# A nanobody against the loops of a Parcubacteria cupin

This site poses a mixed chemical problem: nonpolar side chains sit among charged residues and exposed backbone, much of it in loops. A binder has to cover the greasy parts without stranding the polar groups beside them. The target is a cupin type-2 domain-containing protein from the Parcubacteria group, and the binder is a nanobody.

Target sequence: MKYFRANQHDVIDNINFRNVVYTAKHIQIVFMSVPAGEEIGEEVHDKHDQTFVIVAGEAKVIIGAEKIPVHPGDLIVIPVGVYHNVKSLGPHDLKMYSFCSPPHHPPKTIHPTRESAVSFQEH

Starting nanobody: EVQLVESGGGLVQAGGSLRLFCAASGFTFSGYHMAWLRQAPGKRREWVALITIDGRIYYADSVKDRFTISRDNAKNTVSLQMNSLKPEDTAIYFCARQGEGPKYLWGQGTQVTVSS

Structure prediction before any mutation:
Amino acid sequence: MKYFRANQHDVIDNINFRNVVYTAKHIQIVFMSVPAGEEIGEEVHDKHDQTFVIVAGEAKVIIGAEKIPVHPGDLIVIPVGVYHNVKSLGPHDLKMYSFCSPPHHPPKTIHPTRESAVSFQEH
Amino acid sequence: EVQLVESGGGLVQAGGSLRLFCAASGFTFSGYHMAWLRQAPGKRREWVALITIDGRIYYADSVKDRFTISRDNAKNTVSLQMNSLKPEDTAIYFCARQGEGPKYLWGQGTQVTVSS
Repeated sequence: MKYFRANQHDVIDNINFRNVVYTAKHIQIVFMSVPAGEEIGEEVHDKHDQTFVIVAGEAKVIIGAEKIPVHPGDLIVIPVGVYHNVKSLGPHDLKMYSFCSPPHHPPKTIHPTRESAVSFQEH
Repeated sequence: EVQLVESGGGLVQAGGSLRLFCAASGFTFSGYHMAWLRQAPGKRREWVALITIDGRIYYADSVKDRFTISRDNAKNTVSLQMNSLKPEDTAIYFCARQGEGPKYLWGQGTQVTVSS
């Protein structure tokens, strides 16, 4: 593809927990949907920085010892080596997109639920 | 132009069965994940079933063991066999395409109504 272009409506329309929508040499774009009351799960990345952009829904980002409320329009960067989690507070599903810099997931990865993401990635 | 056209909806009694079909055109069908979504009145659109490019299949817990998704790459079709239907399965059902690119595309939908 010569370029990638998306609108916030494309992110809102995504209902998959994780959908890798674009993989370039130095960045990867992932659309995410986290049902109300659920979470991404605690993680830390050893090879990429991760940027989250909140499009819809209310969430709390847990970074180290801090609990940071985030809202539509917010952007947050999780550097390499930082433990974090994202909790969807509801009542609406959390819609967001992320950049993995550099790419992390296999291109075209799709996980309809958190459970499928955990099972597939771990084999 | 990409088109997804659903059919096979209708009115059915609880315990009955329906088969939904989706005809796809305007893209290389075998290169995309295909899904069924549904939306009941007053509810958010929810995922029902997904069949990936390489044939892996996932179901929502609420329909597991009752619904079967399949695809026919030669005919560019996706189907959803729905058995043991319940009133809570009443919804508009949408065929959806997913792959690289920003769009999660779905058709106009087909109404399924399950009477008690």

Residues are numbered sequentially along each chain, with no antibody numbering scheme. All structures and all gains or losses in binding are computed predictions, unchecked by experiment. Each trial mutates the best design so far and is compared with it.

## The CDRs around target Lys108 and Asn19

Trial 1 makes I53Q in CDR2, and the design ranks about the same. The binder's Ile53 rests against target Lys108, and glutamine does likewise, suggesting that this contact does not need a strictly nonpolar partner. Ile53 stays.

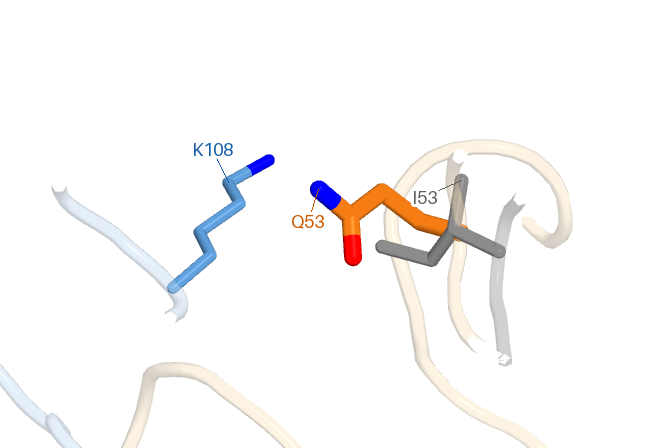
I53Q beside target Lys108, with the old side chain gray, the new one orange and target residues blue. Throughout, dashed lines are the polar contacts of just the one model drawn; the discussion ignores those that don't recur across predictions.

In trial 2, G99L in CDR3 is expected to reduce affinity sharply. The binder's Gly99 only grazes target Asn19, and the leucine variant has no reliable modelled complex. The loop may need glycine's small size or backbone freedom, though so faint a contact cannot settle this.

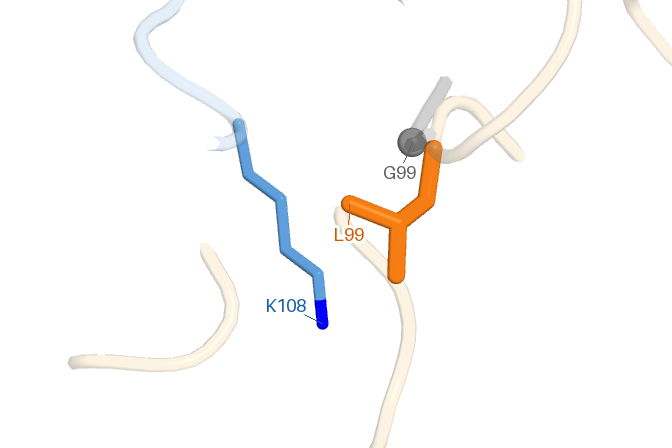
G99L, shown with target Lys108.

Trial 3, H33Y in CDR1, ranks far lower. The binder's His33 hydrogen-bonds to the backbone of target Lys108 and lies against Ile110. With tyrosine, the binding mode becomes uncertain, perhaps because the longer side chain cannot put its polar group in the same place.

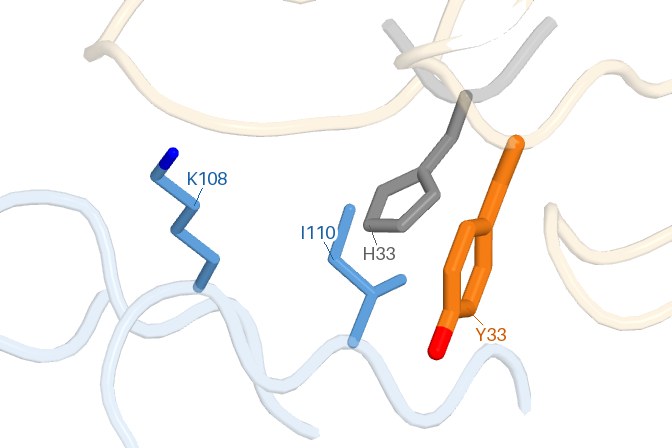
H33Y near target Lys108 and Ile110.

## Binder position 50 and the Ile110–Pro112 patch

With L50D in trial 4, predicted affinity decreases steeply. Leu50, in the binder's CDR2, covers target Ile110 and Pro112, while the aspartate variant cannot be placed with confidence. Burying a carboxylate against these nonpolar residues would probably cost hydration with little in return.

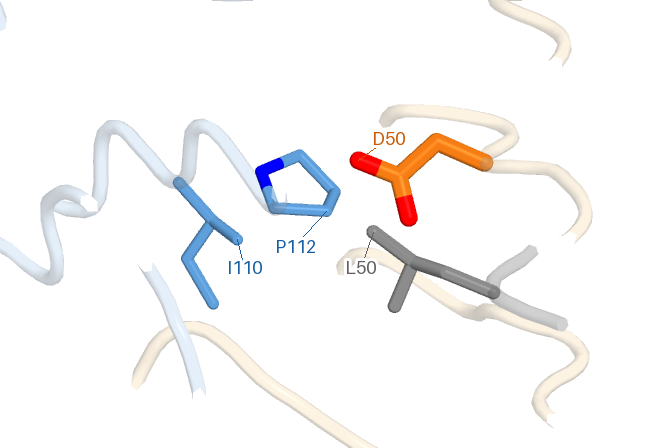
L50D at target Ile110 and Pro112.

Trial 5 tests L50Y, which underperforms in silico. Tyrosine still touches target Ile110 and Pro112, but the binder's His33 and Gly101 lose their hydrogen bonds to the backbones of target Lys108 and Val21, respectively. Binder Arg56 also leaves target Phe120. The larger ring seems to fit only by displacing other parts of the interface.

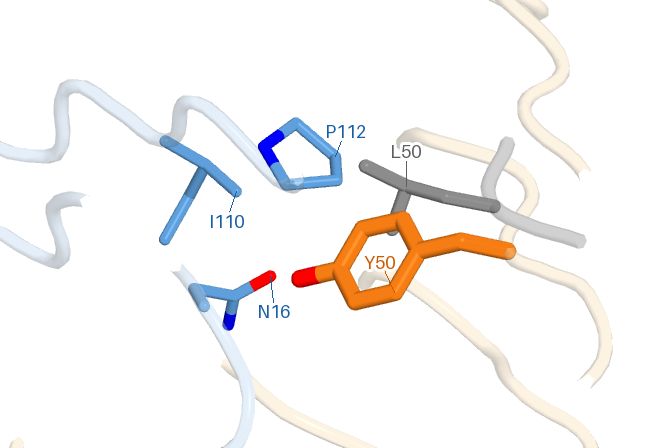
L50Y among target Asn16, Ile110 and Pro112.

Trial 6 combines L50G/R56K/E100L and ranks much lower. Glycine removes the side chain covering target Ile110 and Pro112, lysine replaces the arginine against Phe120, and leucine replaces the CDR3 glutamate beside Lys108. No dependable complex emerges, and the loss cannot be assigned to one mutation.

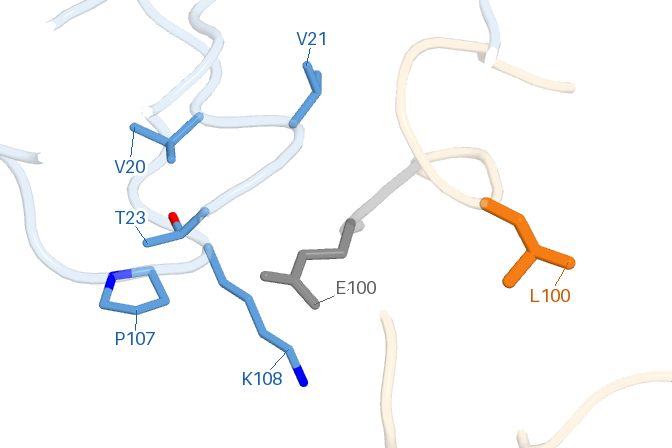
E100L, with the variant laid onto the earlier design's pose, near target Val20, Val21, Thr23, Pro107 and Lys108.

For L50W/G101P/Y104K, in trial 7, predicted affinity falls a long way. Tryptophan adds bulk at binder position 50, proline removes the backbone NH where Gly101 pairs with target Val21, and lysine replaces a CDR3 ring lying along target Asp13, Asn14 and Ile15. Any of these could explain why the variant lacks a trustworthy placement.

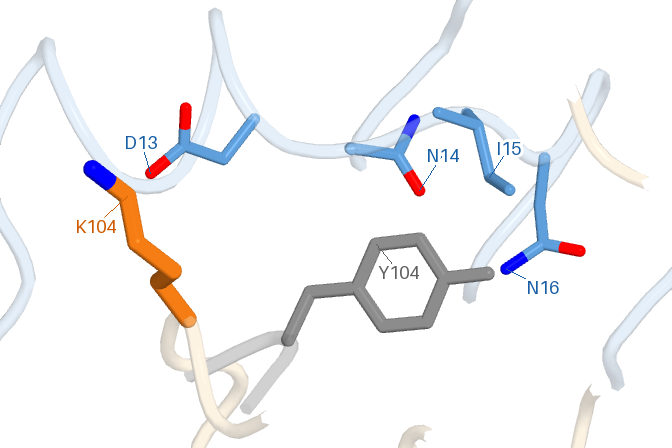
Y104K beside target Asp13, Asn14, Ile15 and Asn16.

Trial 8, L50F/I53L/G101A, underperforms heavily in silico. The swaps look conservative, but they put a ring against target Ile110 and Pro112, reshape the contact with Lys108, and add a methyl group where CDR3 meets the Val21 backbone. The binding mode is unresolved, and the individual effects are unknown. The starting nanobody remains the best design so far.

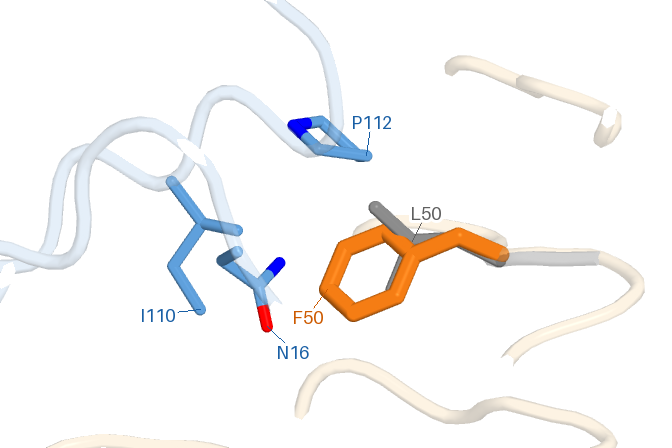
L50F near target Asn16, Ile110 and Pro112.

## Binder positions 104 and 58 and their target loops

Trial 9 introduces Y104N, and predicted affinity increases. Where the binder's tyrosine lay along target Asp13, Asn14 and Ile15, asparagine hydrogen-bonds to the Asp13 backbone. Binder Gly99 gains a backbone hydrogen bond to target Asn19, although framework Trp47 loses touch with target Ile15. A smaller residue may let CDR3 settle more favorably. Asn104 is carried forward.

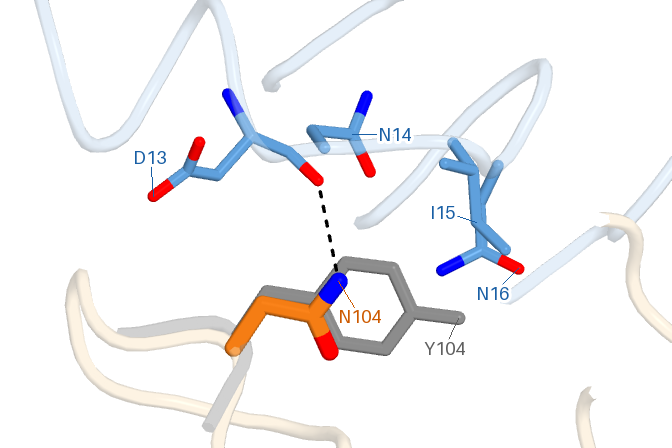
Y104N along target Asp13, Asn14, Ile15 and Asn16.

In trial 10, I53F/Y58W/N104H ranks higher. The binder's Phe53 keeps the contact with target Lys108. In CDR2, Tyr58 touched target Pro112 and Ser116, and the broader tryptophan also reaches Thr113 and Phe120. His104 gives up asparagine's bond to target Asp13, instead touching Asn14 and hydrogen-bonding to Asn19.

Elsewhere, the binder's Gly31 backbone bonds to target Lys108, His33 leans on the same lysine, and Trp47 trades target Thr113 for Ile15. Binder Asp61 is also no longer close to the like-charged target Glu115. All three mutations are kept, with the credit undivided.

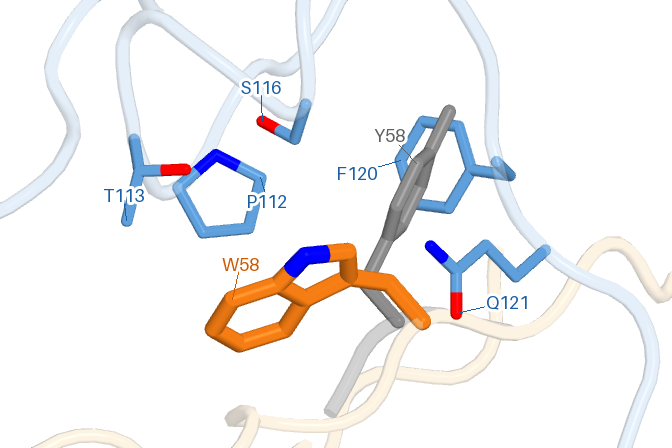
Y58W among target Pro112, Thr113, Ser116, Phe120 and Gln121.

## CDR1 and CDR2 along target Lys108 to Glu122

H33G, in trial 11, brings a large decrease in predicted affinity. Glycine can supply neither histidine's side-chain hydrogen bond to the target Lys108 backbone nor its packing against Lys108 and Ile110. Losing both plausibly explains why no convincing complex is modelled.

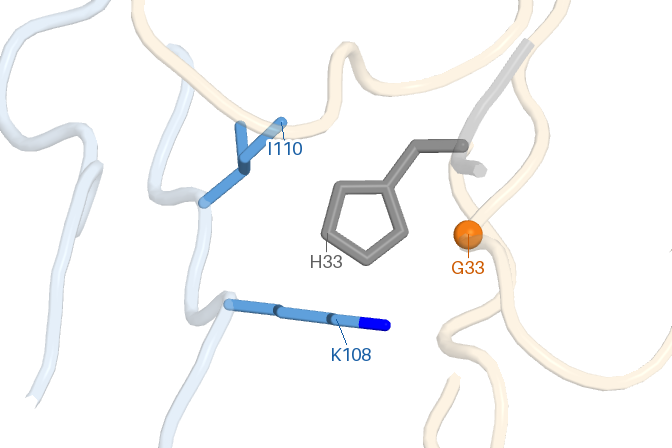
H33G beside target Lys108 and Ile110.

Trial 12 makes T52R in CDR2, which is expected to enhance affinity. The binder's Thr52 touches target Phe120, and arginine keeps that contact while adding a salt bridge to Glu122. Its long chain appears well suited to passing the aromatic ring and delivering a positive charge to the acid. Arg52 joins the best design so far.

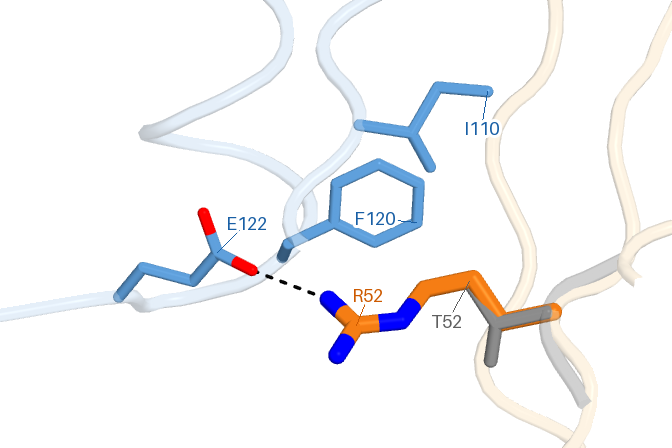
T52R with target Ile110, Phe120 and Glu122.

Trial 13, H33Q, ranks far lower. Glutamine can donate a hydrogen bond, yet the model finds no secure arrangement for this variant. Taken with the tyrosine and glycine results, this suggests that histidine's compact ring matters, combining a bond to the target Lys108 backbone with a close fit against Ile110.

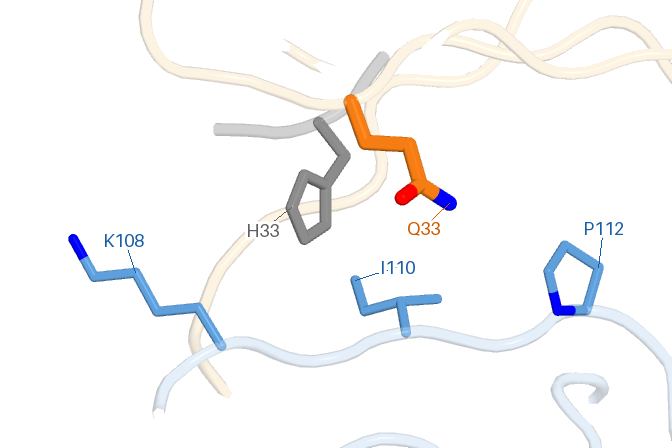
H33Q near target Lys108, Ile110 and Pro112.

In trial 14, G31V/L50Q/R52A is expected to reduce affinity greatly. Valine constrains the CDR1 backbone that bonds to target Lys108, glutamine brings a polar group to Ile110 and Pro112, and alanine removes the charge paired with Glu122. The complex is too uncertain to show new contacts, and no single mutation can be blamed.

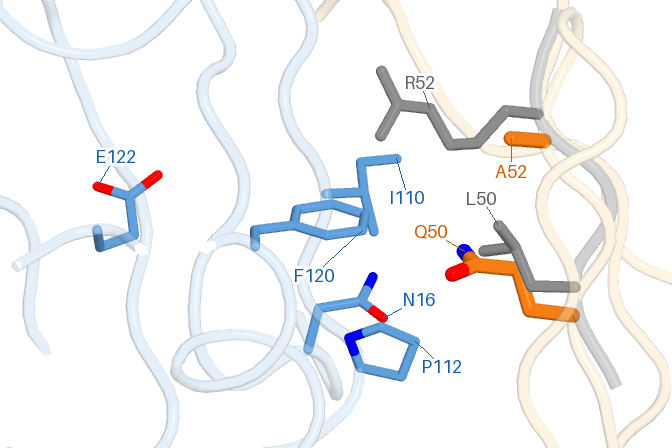
L50Q/R52A with target Asn16, Ile110, Pro112, Phe120 and Glu122.

## The contacts at target Ile15 and Phe120

Trial 15, H104I, outperforms the best design so far in silico. In that design, the binder's His104 rests on target Asn14. Isoleucine also reaches Ile15, and binder Pro102 gains contact with target Phe31. Since asparagine and isoleucine each improve on a ring here, compact size may matter more than polarity. Ile104 is retained.

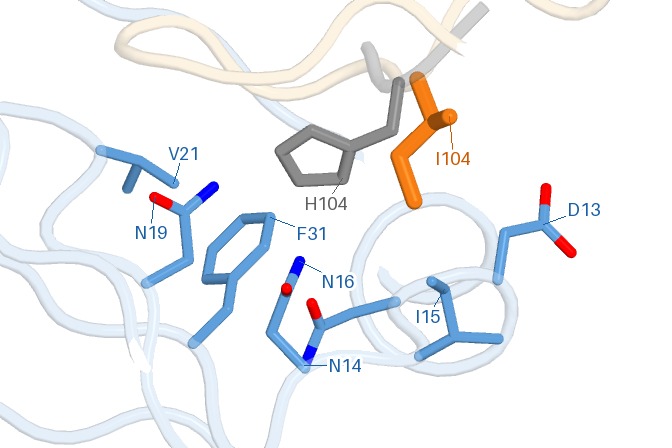
H104I among target Asp13, Asn14, Ile15, Asn16, Asn19, Val21 and Phe31.

With W58F in trial 16, the design ranks much lower. Phenylalanine keeps tryptophan's contacts with target Pro112, Ser116 and Phe120 but misses Thr113. The binder's Leu50 and Arg52 also lose target Phe120, and Arg56 loses a salt bridge to Glu122. The larger indole apparently helps hold this cluster together, so Trp58 stays.

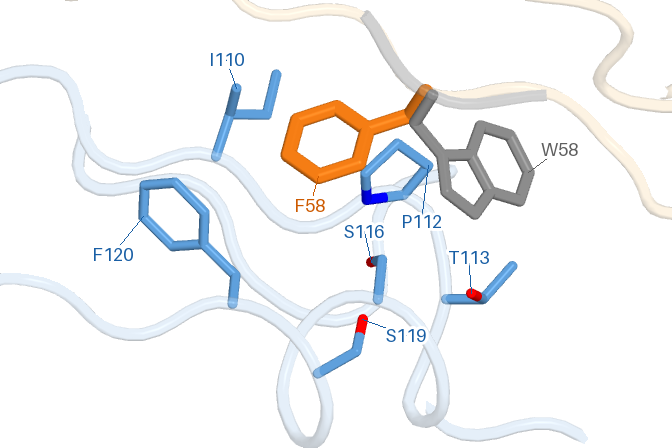
W58F near target Ile110, Pro112, Thr113, Ser116, Ser119 and Phe120.

## The whole interface

The best design overall comes from trial 15 and carries T52R/I53F/Y58W/Y104I relative to the start. It ranks far higher than the starting nanobody, and its interface is predicted with confidence.

Final nanobody: EVQLVESGGGLVQAGGSLRLFCAASGFTFSGYHMAWLRQAPGKRREWVALIRFDGRIWYADSVKDRFTISRDNAKNTVSLQMNSLKPEDTAIYFCARQGEGPKILWGQGTQVTVSS

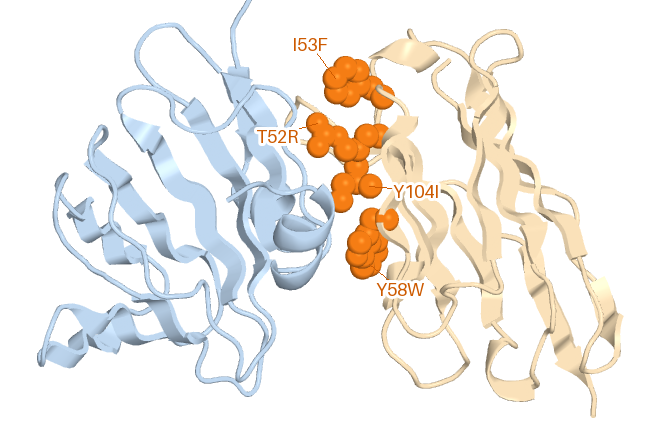
The final complex, with the target pale blue, the binder pale orange and side chains that differ from the start as orange spheres.

Along the target's Lys108–Glu122 stretch, the predictions favor histidine at binder position 33 for the Lys108 backbone, leucine at 50 over Ile110 and Pro112, and tryptophan at 58 spanning Pro112 to Phe120. They favor arginine at 52, which joins Arg56 in pairing with target Glu122. Binder position 53 appears more permissive.

On the CDR3 side, they favor a compact residue at binder position 104, with isoleucine reaching target Ile15, and glycine at 99 beside target Asn19. The modelled interface also retains binder Gly101 paired with target Val21, Pro102 against target Phe4 and Phe31, and salt bridges from binder Lys103 and Arg44 to target Asp10 and Asp93, although none of these positions is tested alone.

The predictions argue against replacing the binder's His33, putting an acid or a bulky ring at 50, adding bulk at 99, or shrinking Trp58 to phenylalanine.